# Side-chain replacements in a minibinder against a PadR family regulator

The target is a bacterial transcriptional regulator of the PadR family.

Target sequence: MNDKMLKKYLPLSEATFYTLLSLTKPMHGYAIMQFVENLSGGAVKLGAGTLYGILGKLEKEEIIEIYAEVDRKKSYILTENGRYLLEKELARLNRLVSNANSVLAKGVGF

The binder is a helical miniprotein of 91 residues.

Starting sequence: NMPLFAVATALSAVYRATAGLPPEERRAALRAFADRAERSVERLRRRGVSAEELRPAEEFLRELRRLLAGGPDFLKRVVKLLFDGFDQAMN

Backbone model:
């Protein structure tokens, strides 16, 4: 994945970002929903239609892949491209937080 | 599979639309959905859609019925059924 392709995908939606985080290890769709809800403290609750729309797009674009299929139930995992994309989005978010903290600490007193 | 995708999509909509109801009122609404969905699947069968194409939707609705006849945790089980159904329909 190169810088031109990276710009096509970033920034990630929050739903997509959490989905990629869950797929650093193999996971089924229902388990992805549970993982995201738990990690976000309830702030992000993925509906089935929303999640499977995300998974379908990410698989088609080779950001994730099917890891296994047992009893007609698929598990997914990040590809090398998916890991790269997640790393770059994290770097982008860290820059945003760092810049925001700098401005707010100087001028507003949050 | 289009029939399964359609049924799962519609169930998802009813599930969301009933989120404000007490659990037993939700159960009743989901049973009413199952009735409508079964009639829709039967209409497709009469119009010549093959048994093989309809079977996933029929199995999905049979499982929904089983969950709705079960105990108090049926809502969590319906959510799991939705995820499994979309998985089968889309991948």
């Amino acid at each position: 994945m190169n810088d031109k392709m990276l710009k096509k995908y970033l920034p990630l939606s929050e739903a997509t970002f959490y989905t990629l985080l869950s797929l650093t290890k193999p996971m089924h769709g229902y388990a992805i929903m549970q993982f995201v809800e738990n990690l976000s403290g309830g702030a992000v609750k993925l509906g089935a239609g929303t999640l499977y729309g995300i998974l379908g797009k990410l698989e088609k674009e080779e950001i994730i892949e099917i890891y296994a299929e047992v009893d007609r139930k698929k598990s997914y995992i990040l590809t090398e491209n998916g890991r790269y994309l997640l790393e770059k989005e994290l770097a982008r978010l860290n820059r945003l937080v760092s810049n925001a903290n700098s401005v707010l600490a100087k001028g507003v007193g949050f | 599979n289009m029939p399964l995708f359609a049924v799962a999509t519609a169930l998802s909509a009813v599930y969301r639309a009933t989120a404000g109801l007490p659990p037993e009122e939700r159960r009743a609404a989901l049973r009413a959905f199952a009735d409508r969905a079964e009639r829709s699947v039967e209409r497709l069968r009469r119009r010549g859609v093959s048994a093989e194409e309809l079977r996933p939707a029929e199995e999905f609705l049979r499982e929904l019925r089983r969950l709705l006849a079960g105990g108090p945790d049926f809502l969590k089980r319906v959510v799991k059924l939705l995820f499994d159904g979309f998985d089968q329909a889309m991948n």

The site on the target combines a largely nonpolar surface, formed by Gly29, Tyr30, Met33, Gly47, Ala48, Gly49, Leu51 and Tyr52, with the basic residues Lys45, Arg72, Lys73 and Lys74. The starting binder meets it mainly through helix 4. All structures and changes in binding described here are computed predictions, not laboratory measurements. Each mutant carries one or more binder replacements and is compared with the parent sequence, meaning the best design up to that point.

## Helices 4 and 1 around target Gly49

The F86T+D87Y mutant is a far poorer predicted binder than the starting sequence. In the parent, binder Phe86 lies against target Ala48, Gly49 and Tyr52, while binder Asp87 hydrogen-bonds to target Tyr52, Tyr76 and the Lys74 backbone. The mutant cannot be placed reliably on the target. Either the loss of a ring at 86 or the added bulk and lost charge at 87 could be responsible.

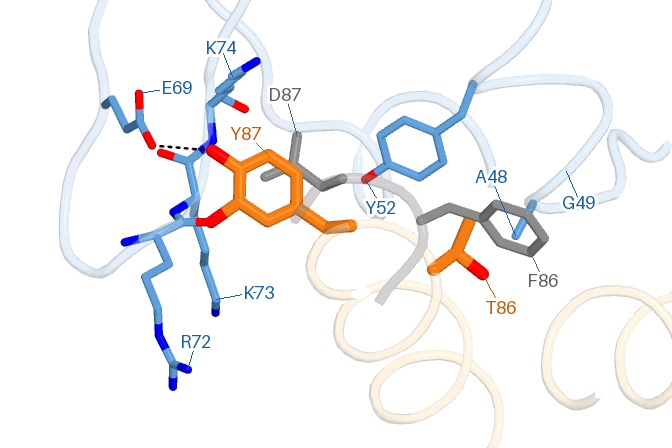
F86T+D87Y near target Ala48, Gly49, Tyr52 and Lys74, with old side chains in gray, new ones in orange and target residues in blue. Each close-up shows one of several predicted models, with close polar atoms joined by dashes; some don't hold up in repeat predictions, and the text doesn't count them.

S12D+R16E outperforms the parent in silico and becomes the new parent sequence. Neither helix 1 position had a lasting contact before. Binder Asp12 now hydrogen-bonds to the backbone of target Gly49, whereas Glu16 stays out of contact, and the backbone of binder Met90 gains a hydrogen bond to target Lys74. A carboxylate suits an exposed backbone amide, which may explain the gain, although the two replacements are not separated.

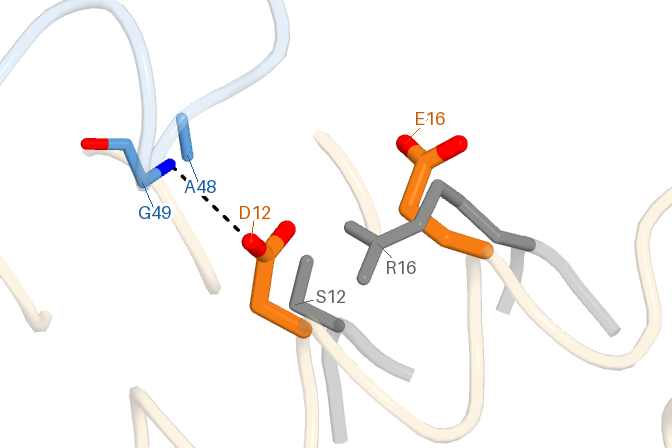
S12D+R16E, shown with target Ala48 and Gly49.

## The helix 4 face against target Tyr52

With F83S, the modelled interaction gets much weaker. Binder Phe83 nestles among target Gly29, Tyr30, Met33, Gly47, Ala48, Leu51 and Tyr52, and with serine no dependable complex emerges. A small polar side chain probably leaves this hydrophobic hollow unfilled.

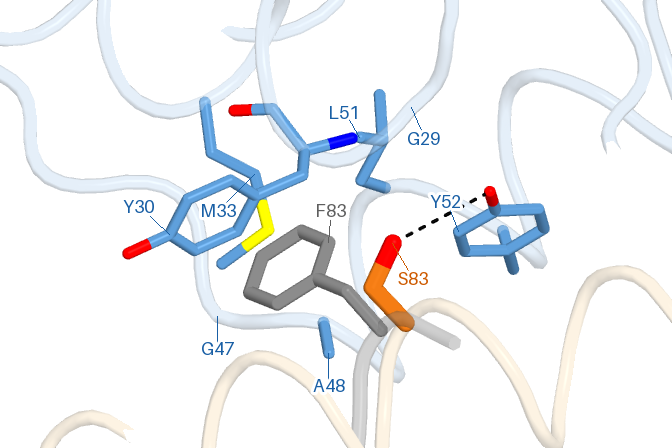
F83S among target Tyr30, Met33, Leu51 and Tyr52.

F83M+M90I is predicted to be very harmful. It replaces both the Phe83 ring and binder Met90, which rests on target Tyr52 and bonds through its backbone to target Lys74, and the binding mode becomes uncertain. Methionine at 83 is hydrophobic but may lack the flat shape the hollow needs. The branched isoleucine at 90 could also contribute.

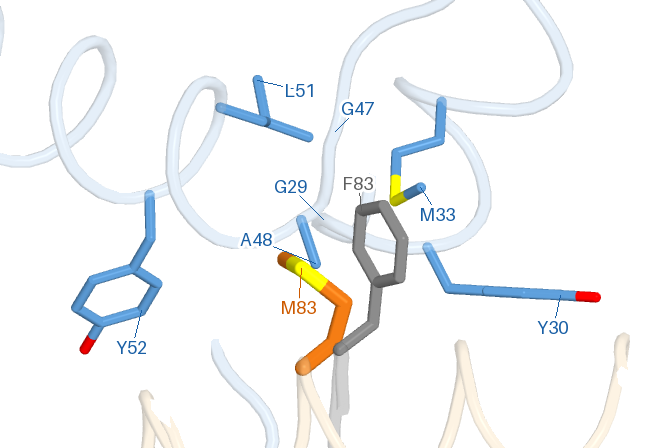
F83M, with target Gly29, Tyr30, Met33 and Tyr52 around it.

The D87F mutant underperforms badly in silico. In the parent, binder Asp87 hydrogen-bonds to target Tyr52 and the Lys74 backbone and lies alongside target Lys73. The mutant has no trustworthy docked arrangement. Phenylalanine cannot make those side-chain hydrogen bonds and is plausibly too large for this polar spot.

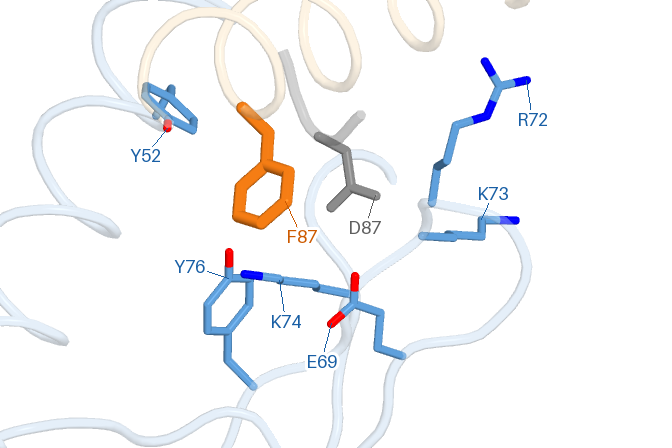
D87F beside target Tyr52, Lys73, Lys74 and Tyr76.

## The lysine rim and the supporting helices

F5L+V79E gives a better predicted binder, and both replacements are carried forward. Binder Val79 only grazed target Tyr30 and Met33, whereas Glu79 forms a salt bridge with target Lys45. Binder position 5 has no persistent contact with either side chain. The new charge pair is one possible source of the gain, but an effect of Leu5 within the binder is also possible.

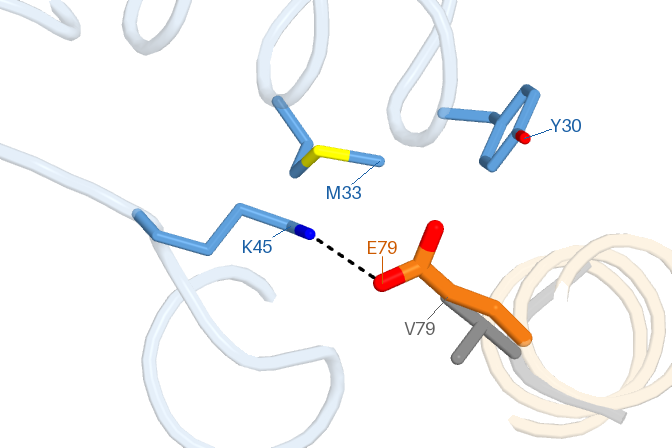
V79E with target Tyr30, Met33 and Lys45.

For E79K+D87Q, the modelled interaction becomes far weaker. Binder Lys79 gives up the salt bridge to target Lys45 and leans on target Met33 instead. Binder Gln87 keeps the contact with target Tyr52 and the bond to the Lys74 backbone, and also touches target Lys73, but binder Asp84 loses its salt bridge to that lysine. Removing two acids and adding a base likely suits this positive surface poorly.

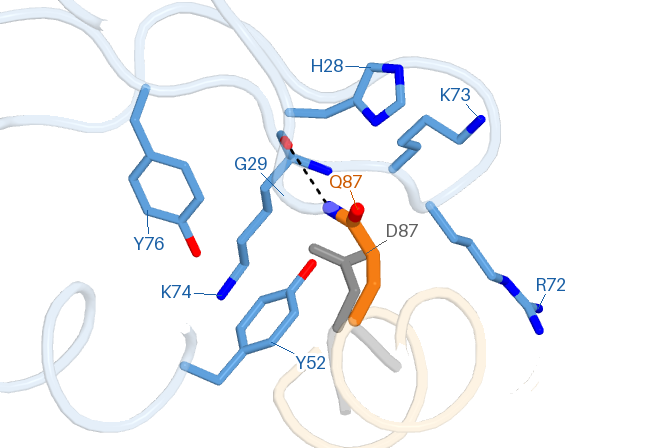
D87Q next to target Tyr52, Lys73 and Lys74.

D84E is predicted to be strongly harmful. Binder Asp84 pairs with target Lys73, while Glu84 holds no stable contact with the target. Since the charge is unchanged, the extra methylene presumably misplaces the carboxylate, and it may disturb the neighbouring fit as well.

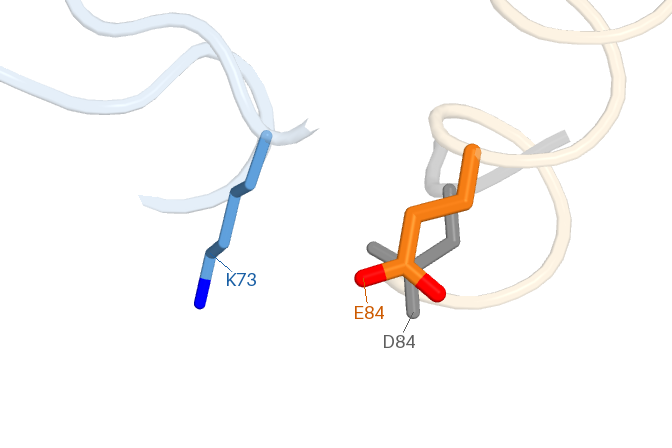
D84E and target Lys73.

The A13P+V41I mutant is a much poorer predicted binder. Neither binder Ala13 in helix 1 nor Val41 in helix 2 steadily touches the target, so contacts do not explain why the complex becomes ill-defined. Proline lacks the amide hydrogen that a helix relies on, which makes distortion of helix 1 a reasonable guess.

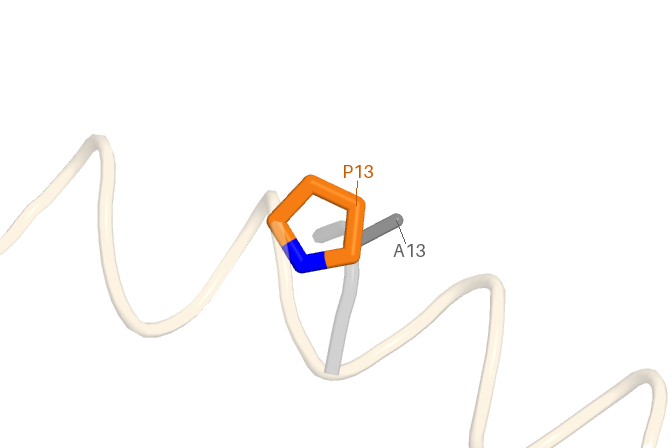
A13P, with no target residue near enough to be drawn.

E79L+N91Q is predicted to be harmless, performing about as well as the parent, which is retained. Binder Leu79 loses the salt bridge to target Lys45 and merely brushes target Tyr30 and Met33. At the binder's C-terminus, Asn91 hydrogen-bonded to target Lys74, and Gln91 bonds to target Glu69 instead. Either the salt bridge is worth little or the change at 91 offsets its loss.

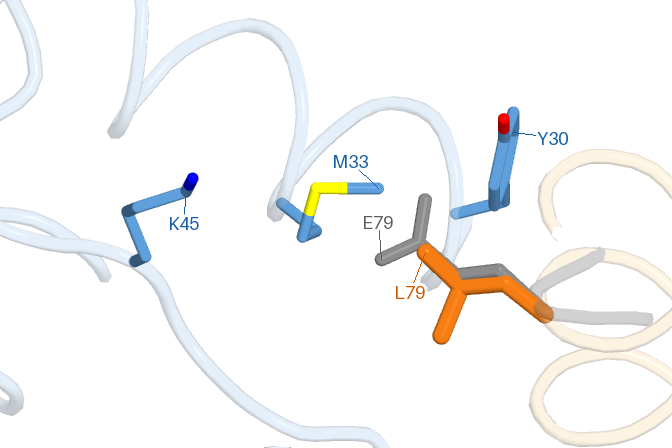
E79L near target Tyr30, Met33 and Lys45.

## The surface around target Tyr30

In silico, F83I+D84E underperforms by a wide margin. Binder Ile83 still reaches target Tyr30, Met33, Ala48 and Tyr52, but no longer Gly29, Gly47 or Leu51, and binder Glu84 again fails to pair with target Lys73. The salt bridge from binder Glu79 and the bond from binder Asp87 to the target Lys74 backbone also disappear. Isoleucine seems to fill the hollow incompletely, but D84E is very damaging alone, so the share due to F83I is unknown.

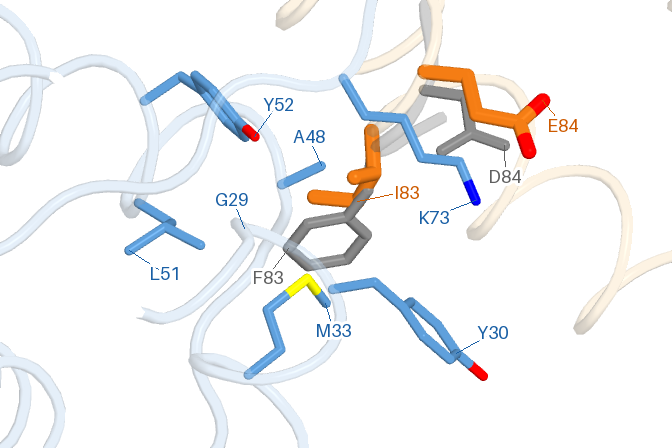
F83I+D84E with target Tyr30, Met33, Tyr52 and Lys73.

F83L+F86N makes the modelled interaction much weaker. The two binder rings together cover the target surface from Tyr30 and Met33 across to Gly49 and Tyr52, and without them the binder finds no convincing position. The likely cause is lost nonpolar contact, as leucine is smaller and asparagine is both smaller and polar.

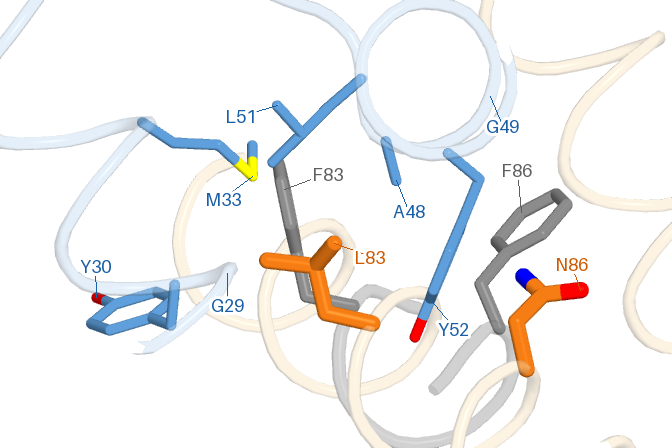
F83L+F86N facing target Tyr30, Ala48, Gly49 and Tyr52.

The K76D mutant is neither a better nor a poorer predicted binder, and it is not kept. Lysine and aspartate at binder position 76 both make only glancing contact with target Tyr30. Tolerance of a charge reversal suggests that extra negative charge does little without a partner nearby.

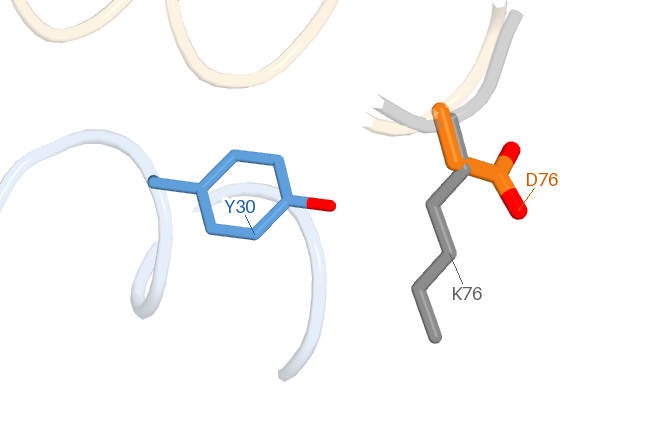
K76D beside target Tyr30.

## The edges at target Arg72 and Gly49

Q88L is predicted to be helpful and joins the parent sequence. Binder Gln88 had no consistent contact, whereas Leu88 lies against target Arg72. Arginine offers a stretch of methylene groups as well as a charge, and leucine probably uses that surface to extend the interface.

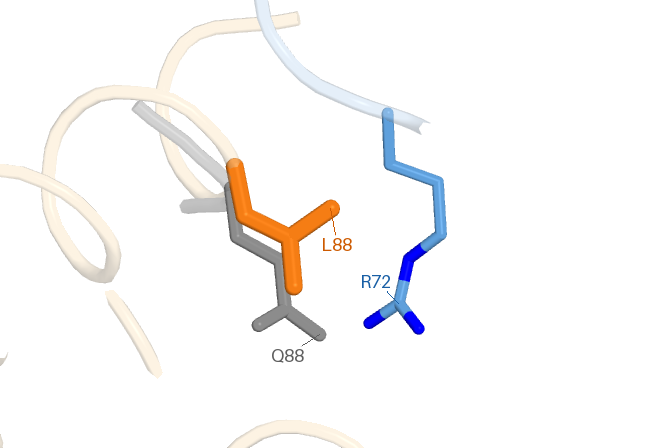
Q88L next to target Arg72.

D12S+L88H yields a poorer predicted binder. Binder Ser12 only skims target Gly49, losing the hydrogen bond that Asp12 made to its backbone, and binder His88 does not keep the leucine's contact with target Arg72. The decline is consistent with either contact being useful, but it cannot be divided between them.

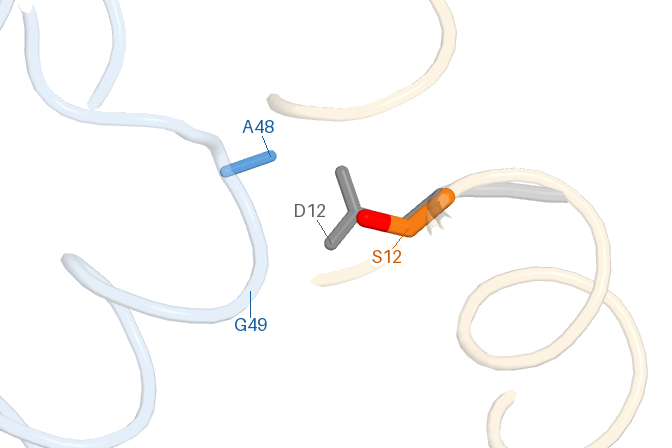
D12S near target Ala48 and Gly49.

The D12G+D84N mutant underperforms the parent in silico. Binder Gly12 has no side chain to bond with target Gly49, and neutral Asn84 trades the salt bridge to target Lys73 for a faint touch. The penalty is smaller than for D84E alone, although that mutant had an earlier parent. This hints that side-chain length matters at 84 in addition to charge.

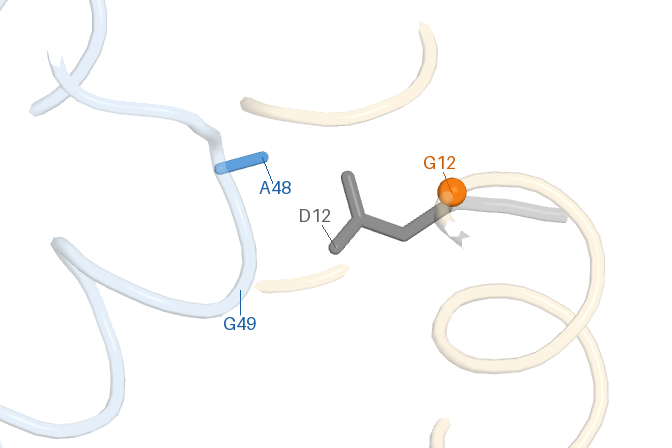
D12G, shown with target Ala48 and Gly49.

## The centre of the helix 4 face

With F83G, the modelled interaction is far weaker. The ring that contacts the target hollow is removed entirely, and no reliable complex is predicted. Glycine probably leaves a cavity and may also loosen helix 4.

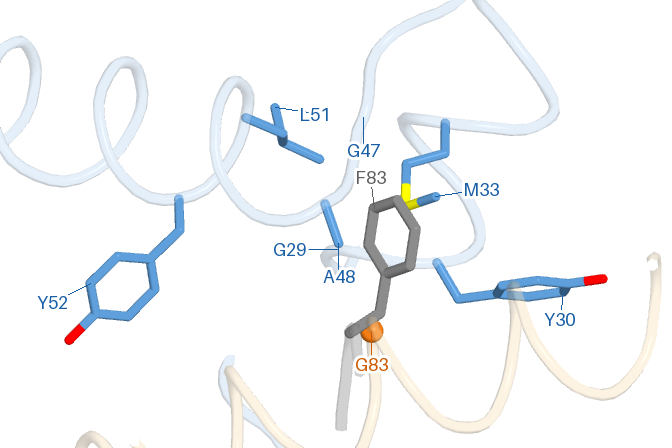
F83G among target Tyr30, Met33, Ala48 and Tyr52.

F83L alone is predicted to be severely harmful. Where binder Phe83 spans the hollow lined by target Tyr30, Met33, Leu51 and Tyr52, leucine supports no well-defined binding mode. Hydrophobicity thus appears insufficient without the size and flatness of the ring. This replacement could by itself account for the F83L+F86N result.

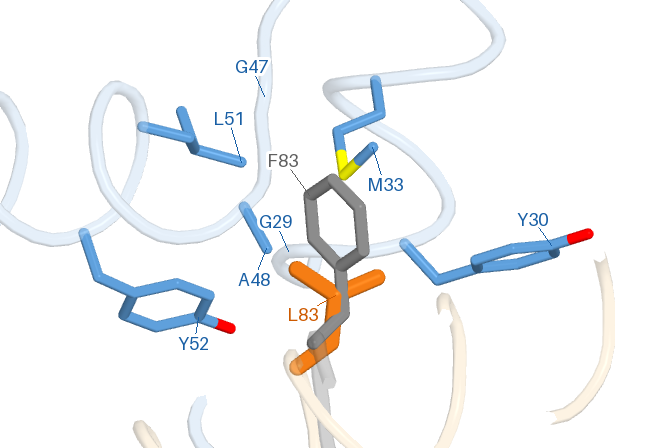
F83L surrounded by target Tyr30, Met33, Leu51 and Tyr52.

The F86L+D87E mutant is a far poorer predicted binder. In the parent, binder Phe86 covers target Ala48, Gly49 and Tyr52, and binder Asp87 sits against target Tyr52 and Lys73 while hydrogen-bonding with Lys74. Both replacements preserve the general chemistry, yet the binder's placement becomes uncertain. Exact shape or reach seems to matter at one or both positions.

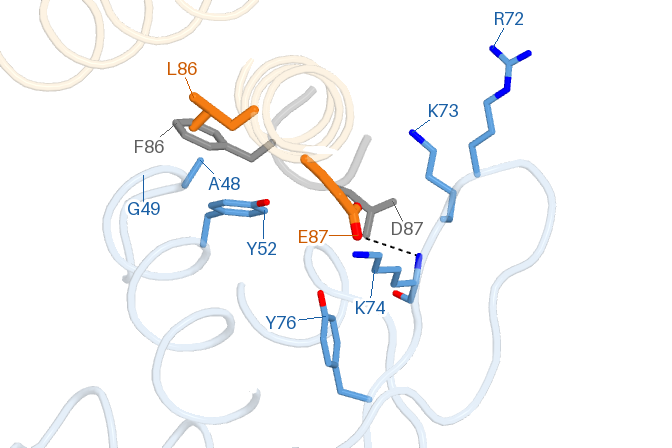
F86L+D87E with target Ala48, Gly49, Tyr52, Lys73 and Lys74.

## The whole interface

The best design overall carries F5L+S12D+R16E+V79E+Q88L. It is a far better predicted binder than the starting sequence, and its interface is modelled with confidence.

Final sequence: NMPLLAVATALDAVYEATAGLPPEERRAALRAFADRAERSVERLRRRGVSAEELRPAEEFLRELRRLLAGGPDFLKRVEKLLFDGFDLAMN

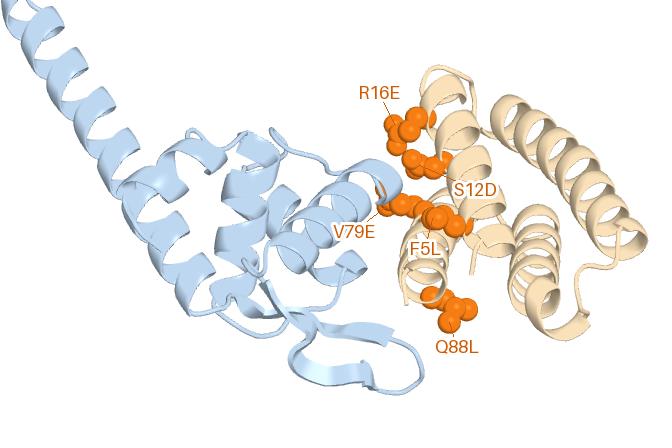
The final complex, with the target in pale blue, the binder in pale orange and side chains that differ from the start as orange spheres.

The predictions favor a helix that presents aromatic side chains to the target's nonpolar surface and short acids to its basic strand. The clearest preference is for phenylalanine at binder position 83, in the hollow around target Tyr30, Met33 and Tyr52, where serine, glycine and leucine are each very costly. Aspartate is favored at 84, opposite target Lys73, and at 87, where it bonds to the target Lys74 backbone. Phenylalanine at 86 also appears to carry the interface, although it is only ever replaced together with another residue.

Around this core, the predictions favor binder Leu88 against target Arg72 and, on evidence from paired replacements, binder Asp12 against the target Gly49 backbone. Binder Glu79 can pair with target Lys45 but may be dispensable, and binder position 76 accepts either charge. The changes to avoid, as modelled, are removing the ring at 83, lengthening the acid at 84 and placing a bulky aromatic at 87. Proline within helix 1 and a shift toward positive charge on the face that meets the target's lysines are probably unfavorable too.